The target is a TNase-like domain-containing protein.

Target sequence: MAAMQPPSRKSCYNFRVTEINRVVDGDTIDVTIDLGFDLYKKERVRIAGVDTPEKRTRDLEEKALGIDATNWMKKNLEDAINGDDELTIRTELKGGVGKYGRLLGWLYVGDDDVSLNEKMIVQGYAWSYDGGTKQKNFDELREIRRSFGTLL

Starting minibinder sequence: MYSKENIEAAKKFLLMMMGEGEPDKEAKRIVAEAVKEFKEKGLKEFAEKLEKLLETYEDYKEFVKEVRRLDFKFSFKERMKIYKIAIKILRSQ

Here is the predicted structure of the unmutated complex.
């Protein structure tokens, strides 16, 4: 439960992301993290606090939304890497890597206090997720996106 | 239940929170609507915190900046509550 909120800047690790190796889907990415001292680490990151529709499913409704979430993440990460602002990942001091080897992280661009995690929810590409039972409400995502003109 | 003006304000508020568009009076309008709902739900302390924010920051850019601040008194969950009100209004069409 507590791991579903970004840690404060004083109680976390903050790393610069130097490369987007792969966008696996809307809530999972492969990145290269700068650890300082010319040390770099490739990590698979789980985007904390969100749940995205599955892009690899036979449910065509869900698949379309999952592809859209994946494309949203690709565009936002490309914009960050190609822009003047730094892309950073904030992780917890404890439990930042689960037993399945994925880093739970919050993604930030420049000095923006609003994470990409949060933007996904507000813009209709993800549901808020706190570790409980997930109820997939596709209409919610489509209605938000329709309002912003991004559905088609 | 919600006016056309409130629905448009919710859209503008969400855009402002994402860093799009120029902050204007609609940001305060939506937070004020959220305060009303939080009072009805018995979230008195949260509503009072938001009322203080509405009174303190006359400039809309500063107001939006404070709602967006990560280390603002509000946790991510609390900021998400404001978004959920705005999304509810947006979806009320």
């Amino acid at each position: 439960m507590a791991a579903m909120q970004p840690p404060s800047r004083k109680s976390c690790y903050n790393f610069r992301v130097t490369e987007i190796n792969r966008v696996v889907d809307g809530d999972t990415i492969d990145v290269t993290i700068d650890l300082g001292f010319d040390l770099y680490k490739k990590e698979r990151v789980r985007i904390a606090g969100v749940d995205t529709p599955e892009k690899r499913t036979r449910d065509l409704e869900e698949k379309a939304l999952g592809i859209d979430a994946t494309n949203w993440m690709k565009k936002n990460l490309e914009d960050a890497i190609n822009g003047d602002d730094e892309l950073t990942i904030r992780t917890e001091l404890k439990g930042g890597v689960g037993k399945y080897g994925r880093l739970l992280g919050w993604l930030y661009v420049g000095d923006d206090d609003v994470s990409l995690n949060e933007k996904m929810i507000v813009q209709g590409y993800a549901w808020s997720y706190d570790g409980g039972t997930k109820q997939k409400n596709f209409d919610e995502l489509r209605e938000i996106r329709r309002s912003f003109g991004t559905l088609l | 239940m919600y006016s056309k003006e409130n629905i448009e304000a919710a859209k503008k508020f969400l855009l402002m929170m994402m860093g799009e568009g120029e902050p204007d009076k609609e940001a305060k309008r939506i937070v004020a609507e959220a305060v009303k709902e939080f009072k009805e739900k018995g979230l008195k302390e949260f509503a009072e915190k938001l009322e203080k924010l509405l009174e303190t920051y006359e400039d809309y850019k500063e107001f939006v900046k404070e709602v967006r601040r990560l280390d603002f008194k509000f946790s991510f969950k609390e900021r998400m509550k404001i978004y959920k009100i705005a999304i509810k209004i947006l979806r009320s069409q």

Every structure and binding outcome described here is predicted by computation, not measured.

## Variant 1

K77->Q/I87->L/R91->E gives a predicted loss. In the binder's fifth helix, R91 forms a salt bridge with target E143. Glutamate gives up that bridge and sits near the like charge of target E140, a plausible penalty. L87 keeps isoleucine's contact with target I144 and adds V122, while position 77 has no steady contact either way. The binder also shifts, and its L14 loses target F148. The starting sequence remains the working design.

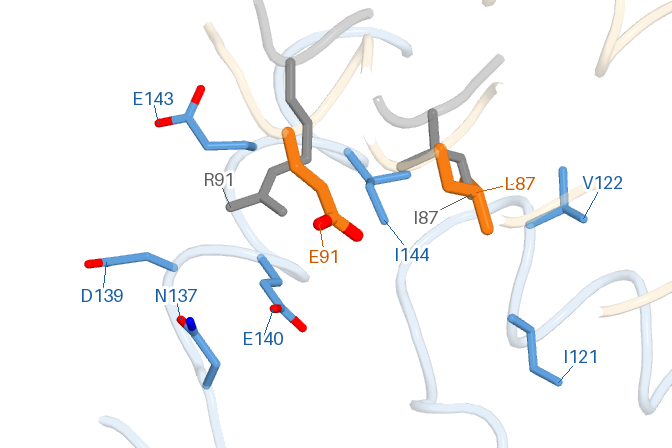
R91->E and I87->L near target V122, E140, E143 and I144, with old side chains gray, new ones orange and target residues blue. In every panel, a dashed line is a polar contact in that particular model; the description keeps to bonds found in a majority of the models.

## Variant 2

With K73->R/L90->A, the predicted loss is large. L90, in helix 5, rests against target S147, and alanine may be too short to fill that space. K73, in helix 4, has no steady target contact. The variant cannot be docked with confidence, so its new contacts are unknown.

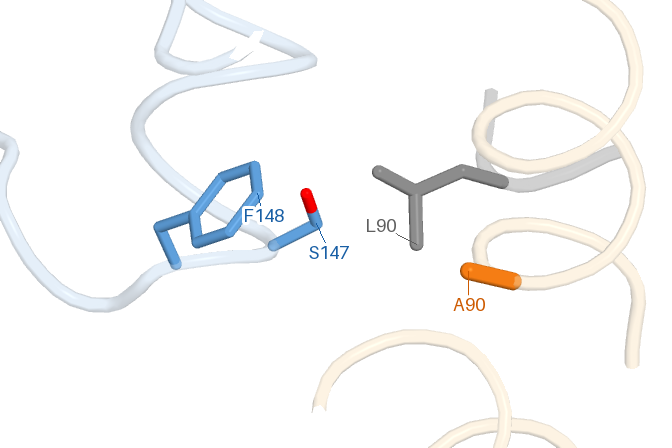
L90->A beside target S147 and F148.

## Variant 3

R68->Y/R79->Q brings a large predicted loss. Both arginines pair with target acids, R68 in helix 4 with D112 and R79 in helix 5 with E118. Tyrosine and glutamine can form hydrogen bonds but carry no charge. Removing two salt bridges at once may explain why no reliable complex emerges.

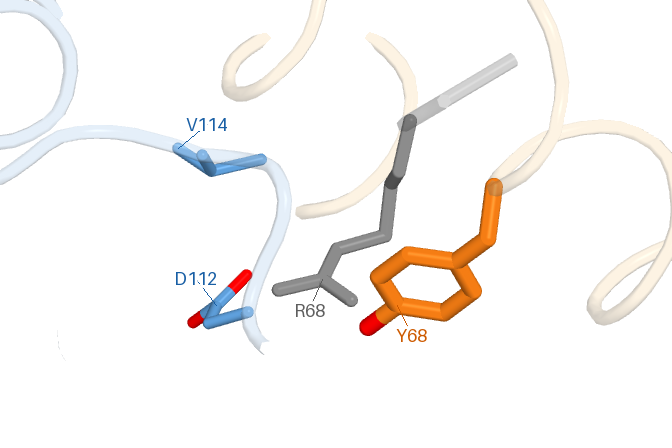
R68->Y overlaid on the earlier pose, near target D112 and V114.

## Variant 4

M18->F/Y83->L also produces a large predicted loss. M18, in helix 1, lies against target V114, K119, V122 and Q123, a surface that may suit flexible methionine better than a rigid ring. Y83, in helix 5, touches target V122 and hydrogen-bonds to E118, a bond leucine's side chain cannot make. With the variant's placement uncertain, either substitution could be responsible.

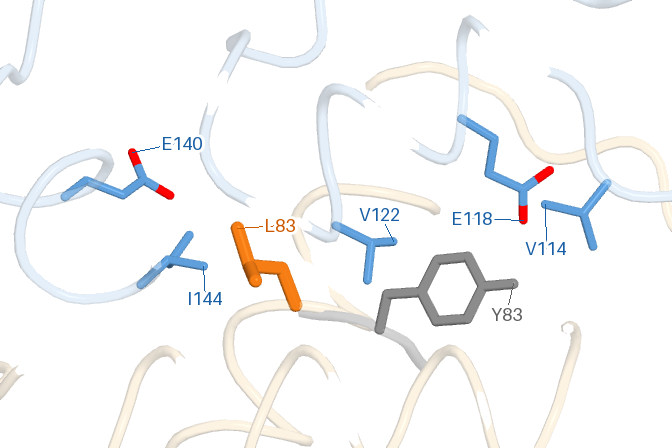
Y83->L overlaid on the earlier pose, near target E118 and V122.

## Variant 5

For L15->F/R68->M/S75->A, the result is a large predicted loss, with no dependable binding position. L15, in helix 1, meets target F148, where a bulkier ring might crowd the fit. Methionine could preserve R68's nonpolar contact with target V114, but not its salt bridge to D112. The binder's loop residue S75 has no steady contact to lose.

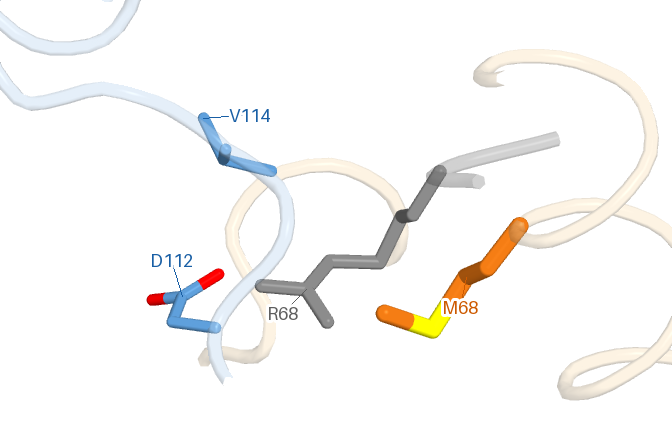
R68->M beside target D112 and V114.

## Variant 6

L14->G/R68->A/M80->F leads to a large predicted loss, and the docking is again unresolved. Glycine removes the side chain that covers target V122 and F148, and may loosen helix 1. Alanine cannot pair with target D112, and phenylalanine adds bulk where helix 5's M80 meets target I121. R68 has now been replaced in three losing variants, but never alone.

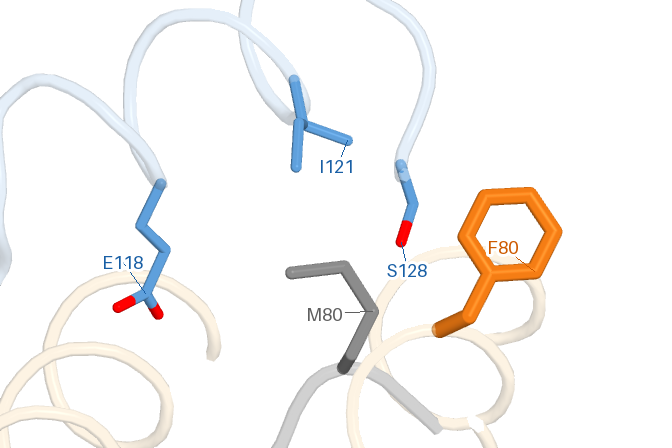
M80->F overlaid on the earlier pose, near target E118, I121 and S128.

## Variant 7

K73->R/M80->I/I87->L yields a predicted gain. I80 retains methionine's contact with target I121, and L87 spans target V122 and I144, where isoleucine reached only I144. R73, like the lysine before it, makes no steady contact. Elsewhere, binder F72 replaces L70 against target D113, and binder R91 adds target I144.

Fuller coverage of the nonpolar patch is a reasonable explanation, though no substitution is isolated. L87 made the same contacts in variant 1, so they do not guarantee a gain. All three substitutions enter the working design.

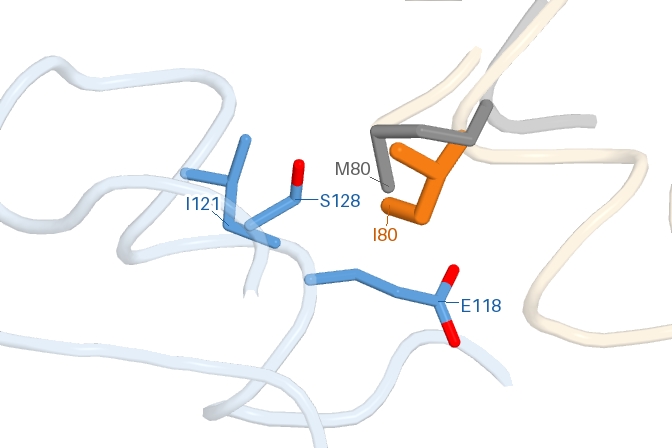
M80->I beside target E118, I121 and S128.

## Variant 8

A predicted loss follows K84->H/R91->N. Both shorten side chains in helix 5. K84 hydrogen-bonds to target S128, whereas histidine only grazes S128 and I121. R91 lies along target E140, E143 and I144, but asparagine touches only E143 and forms no salt bridge. Reach and positive charge both seem useful here.

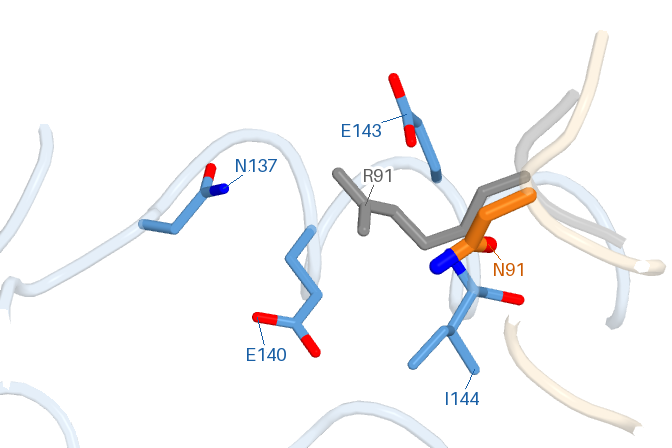
R91->N beside target E140, E143 and I144.

## Variant 9

L14->R/F76->N/R91->Q comes out as a large predicted loss, without a trustworthy pose. In the working design, the ring of F76 in helix 5 nestles among target G49, W106, N117 and E118, a space that small, polar asparagine would probably underfill. Arginine at 14 brings charge to the hydrophobic target pair V122 and F148, while glutamine at 91 cannot form the salt bridge to target E143.

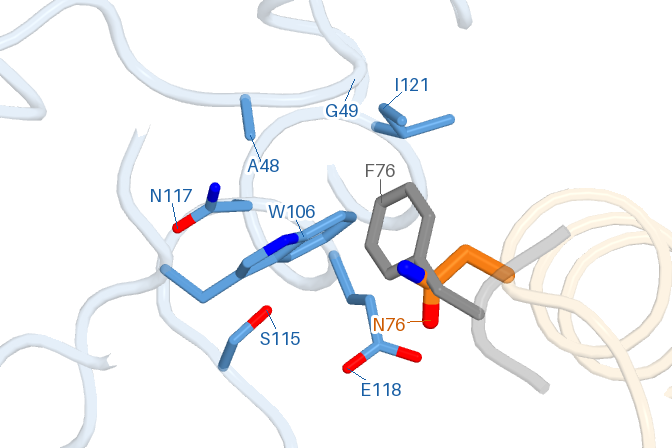
F76->N among target G49, W106, N117 and E118.

## Variant 10

E20->R/K77->S results in a large predicted loss. The binder's loop residue E20 brushes target K119 and Q123, while arginine brushes only Q123. Position 77 stays without a steady partner, and binder M18 trades target V114 for Q123 and F148. A positive charge near target K119 may be unfavorable, but these modest contact changes do not explain the size of the loss.

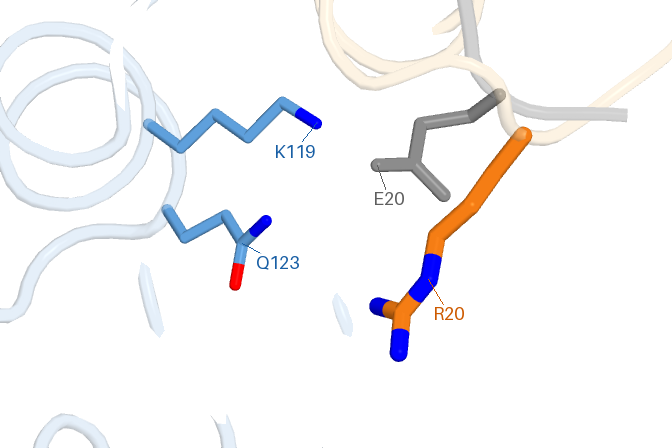
E20->R beside target K119 and Q123.

## Variant 11

The predicted loss from E20->P/F72->Y/F76->L is large, and the binder has no clear placement. Proline removes a charge and constrains the loop. Tyrosine adds a hydroxyl where F72, in helix 4, meets target D113 and V114. Leucine keeps position 76 hydrophobic but lacks the flat ring that lies against target W106. Shape may therefore matter there, though the other substitutions cloud that reading.

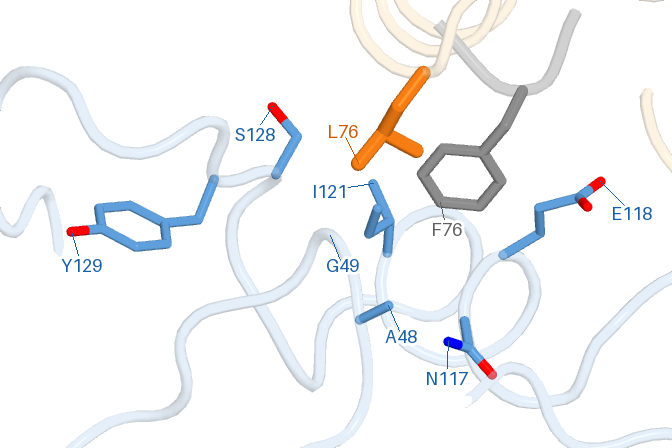
F76->L overlaid on the earlier pose, near target G49, N117 and E118.

## Variant 12

V35->L/L87->I/L90->A shows a large predicted loss, with no convincing complex. V35, in helix 2, has no steady target contact. Restoring isoleucine at 87 risks the contact with target V122, and alanine shortens the side chain that now covers target S147 and F148. Variant 2 shared L90->A, and its other substitution is already in the working design, which strengthens the suspicion that position 90 needs bulk.

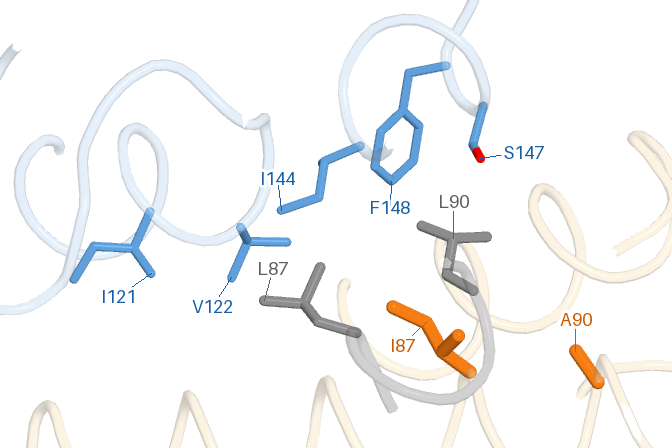
L87->I and L90->A overlaid on the earlier pose, near target V122, I144, S147 and F148.

## Variant 13

T56->K/K77->E/L87->I registers a large predicted loss. L87 sits against target V122 and I144, but isoleucine, which branches closer to the backbone, only skims V122. The pose moves, with binder M18 losing target V114 and K119, and binder F72 losing target D113. Leucine appears to fit better, yet the starting design docks with isoleucine. Positions 56, in helix 3, and 77 have no steady contacts before or after, though their altered charges could contribute indirectly.

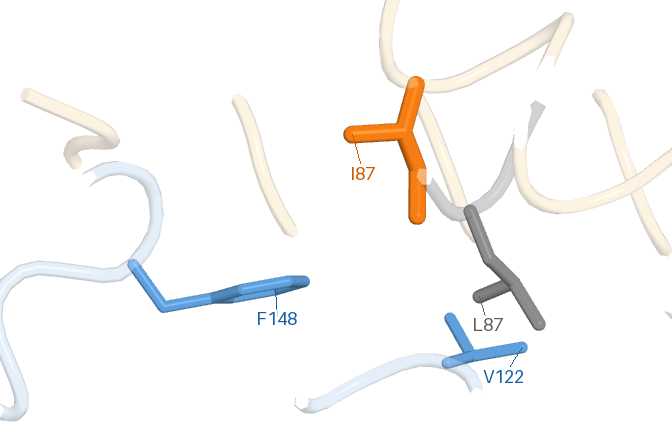
L87->I near target V122 and F148, with the old binder overlaid on the new pose.

## Variant 14

With L14->R/F72->H comes a large predicted loss and no credible docking. As in variant 9, arginine replaces a leucine that covers target V122 and F148, and burying a charge there is likely to be costly. Histidine also puts a smaller, more polar ring where F72 meets target D113 and V114.

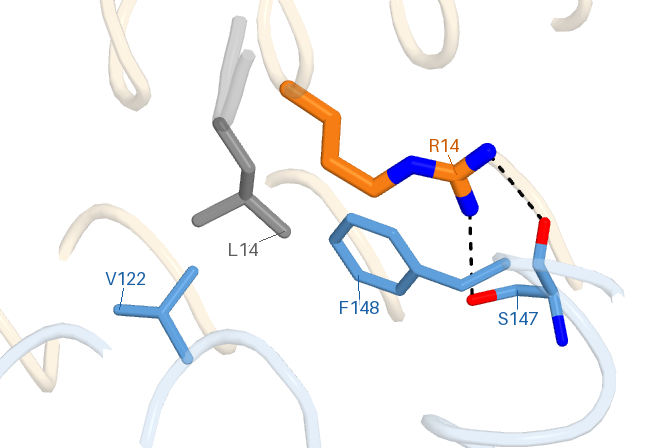
L14->R beside target V122, S147 and F148.

## Variant 15

G19->N/A34->L gives a predicted gain. In the loop after helix 1, G19 has no steady contact, whereas asparagine touches target D112 and hydrogen-bonds to it. Its neighbors engage too: binder M18 adds target E118 and a backbone hydrogen bond to K119, and binder E20 forms a salt bridge with that same lysine.

Position 34, in helix 2, makes no steady target contact with either side chain. N19 is thus the more direct explanation, although L34 might help through the binder's fold. Both join the working design.

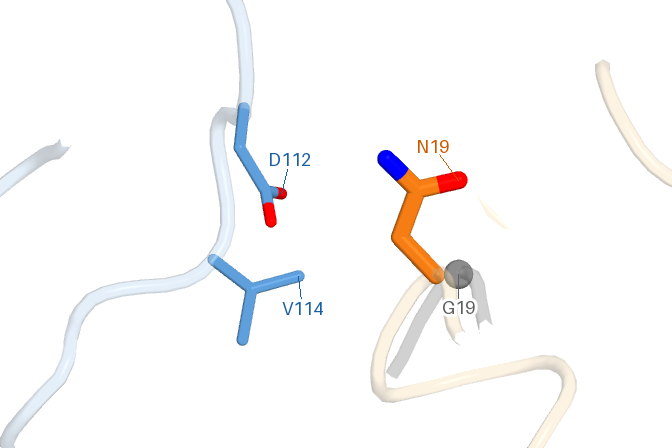
G19->N beside target D112 and V114.

## Variant 16

K11->E/E20->K/R91->P incurs a large predicted loss and leaves the pose undetermined. K11, in helix 1, lies against target F148 and hydrogen-bonds to the backbone of S147, a donor role glutamate cannot fill. Lysine at 20 would turn the attraction to target K119 into repulsion. Proline at 91 removes the bridge to target E143 and may disrupt the end of helix 5.

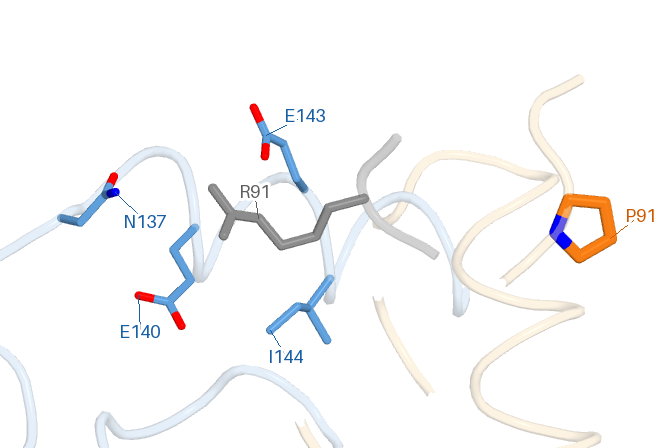
R91->P overlaid on the earlier pose, near target E140, E143 and I144.

## Variant 17

K11->I/R79->Y ends in a large predicted loss, again without a reliable complex. Isoleucine might still touch target F148, but its side chain cannot hydrogen-bond to the S147 backbone. Tyrosine cannot replace R79's salt bridge to target E118. Either missing polar interaction could account for the result.

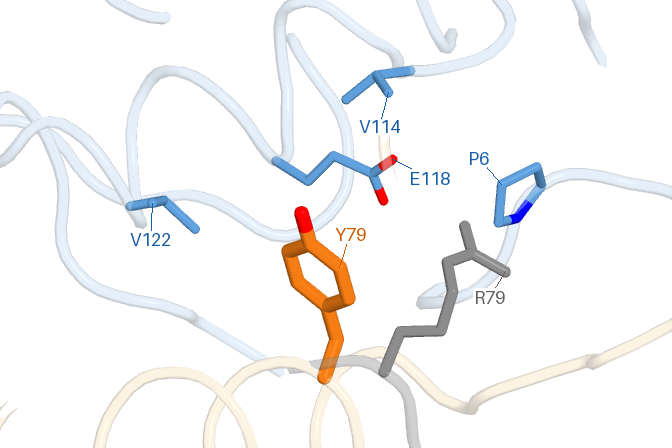
R79->Y overlaid on the earlier pose, near target V114, E118 and V122.

## What the target wants

The best design is variant 15, which carries G19->N/A34->L/K73->R/M80->I/I87->L. It shows a large predicted gain over the start, with a confidently modelled interface.

Final sequence: MYSKENIEAAKKFLLMMMNEGEPDKEAKRIVAELVKEFKEKGLKEFAEKLEKLLETYEDYKEFVKEVRRLDFRFSFKERIKIYKIALKILRSQ

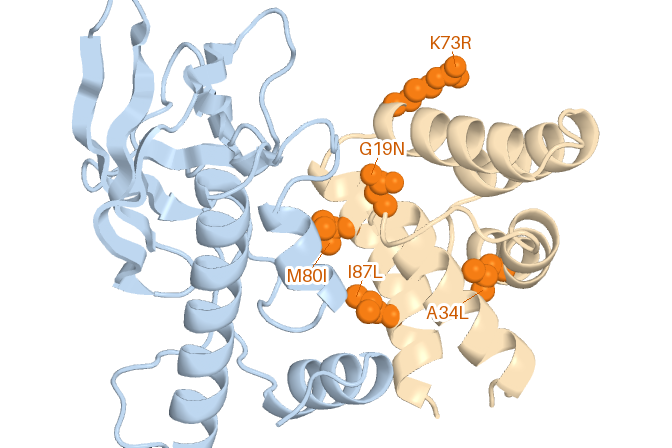
The final complex, with the target pale blue, the binder pale orange and side chains that differ from the start as orange spheres.

The predictions favor a hydrophobic center, built mainly from binder helices 1 and 5. Binder L14, L15, M18, I80, Y83, L87 and L90 together cover target V114, I121, V122, I144 and F148. Phenylalanine appears to suit binder position 72, against target D113 and V114, and position 76, against target W106 and its neighbors.

Around this center, the models favor matched polar groups. Binder R79 and R91 pair with target E118 and E143, and binder E20 with target K119. Binder K11, N19 and K84 hydrogen-bond to the target's S147 backbone, D112 and S128, respectively.

The predictions argue against putting charge or glycine at binder position 14, shrinking 76 or 90, returning to isoleucine at 87, and neutralizing or reversing the charges at 11, 20, 79 and 91. Because every variant combines substitutions, each of these preferences remains an inference.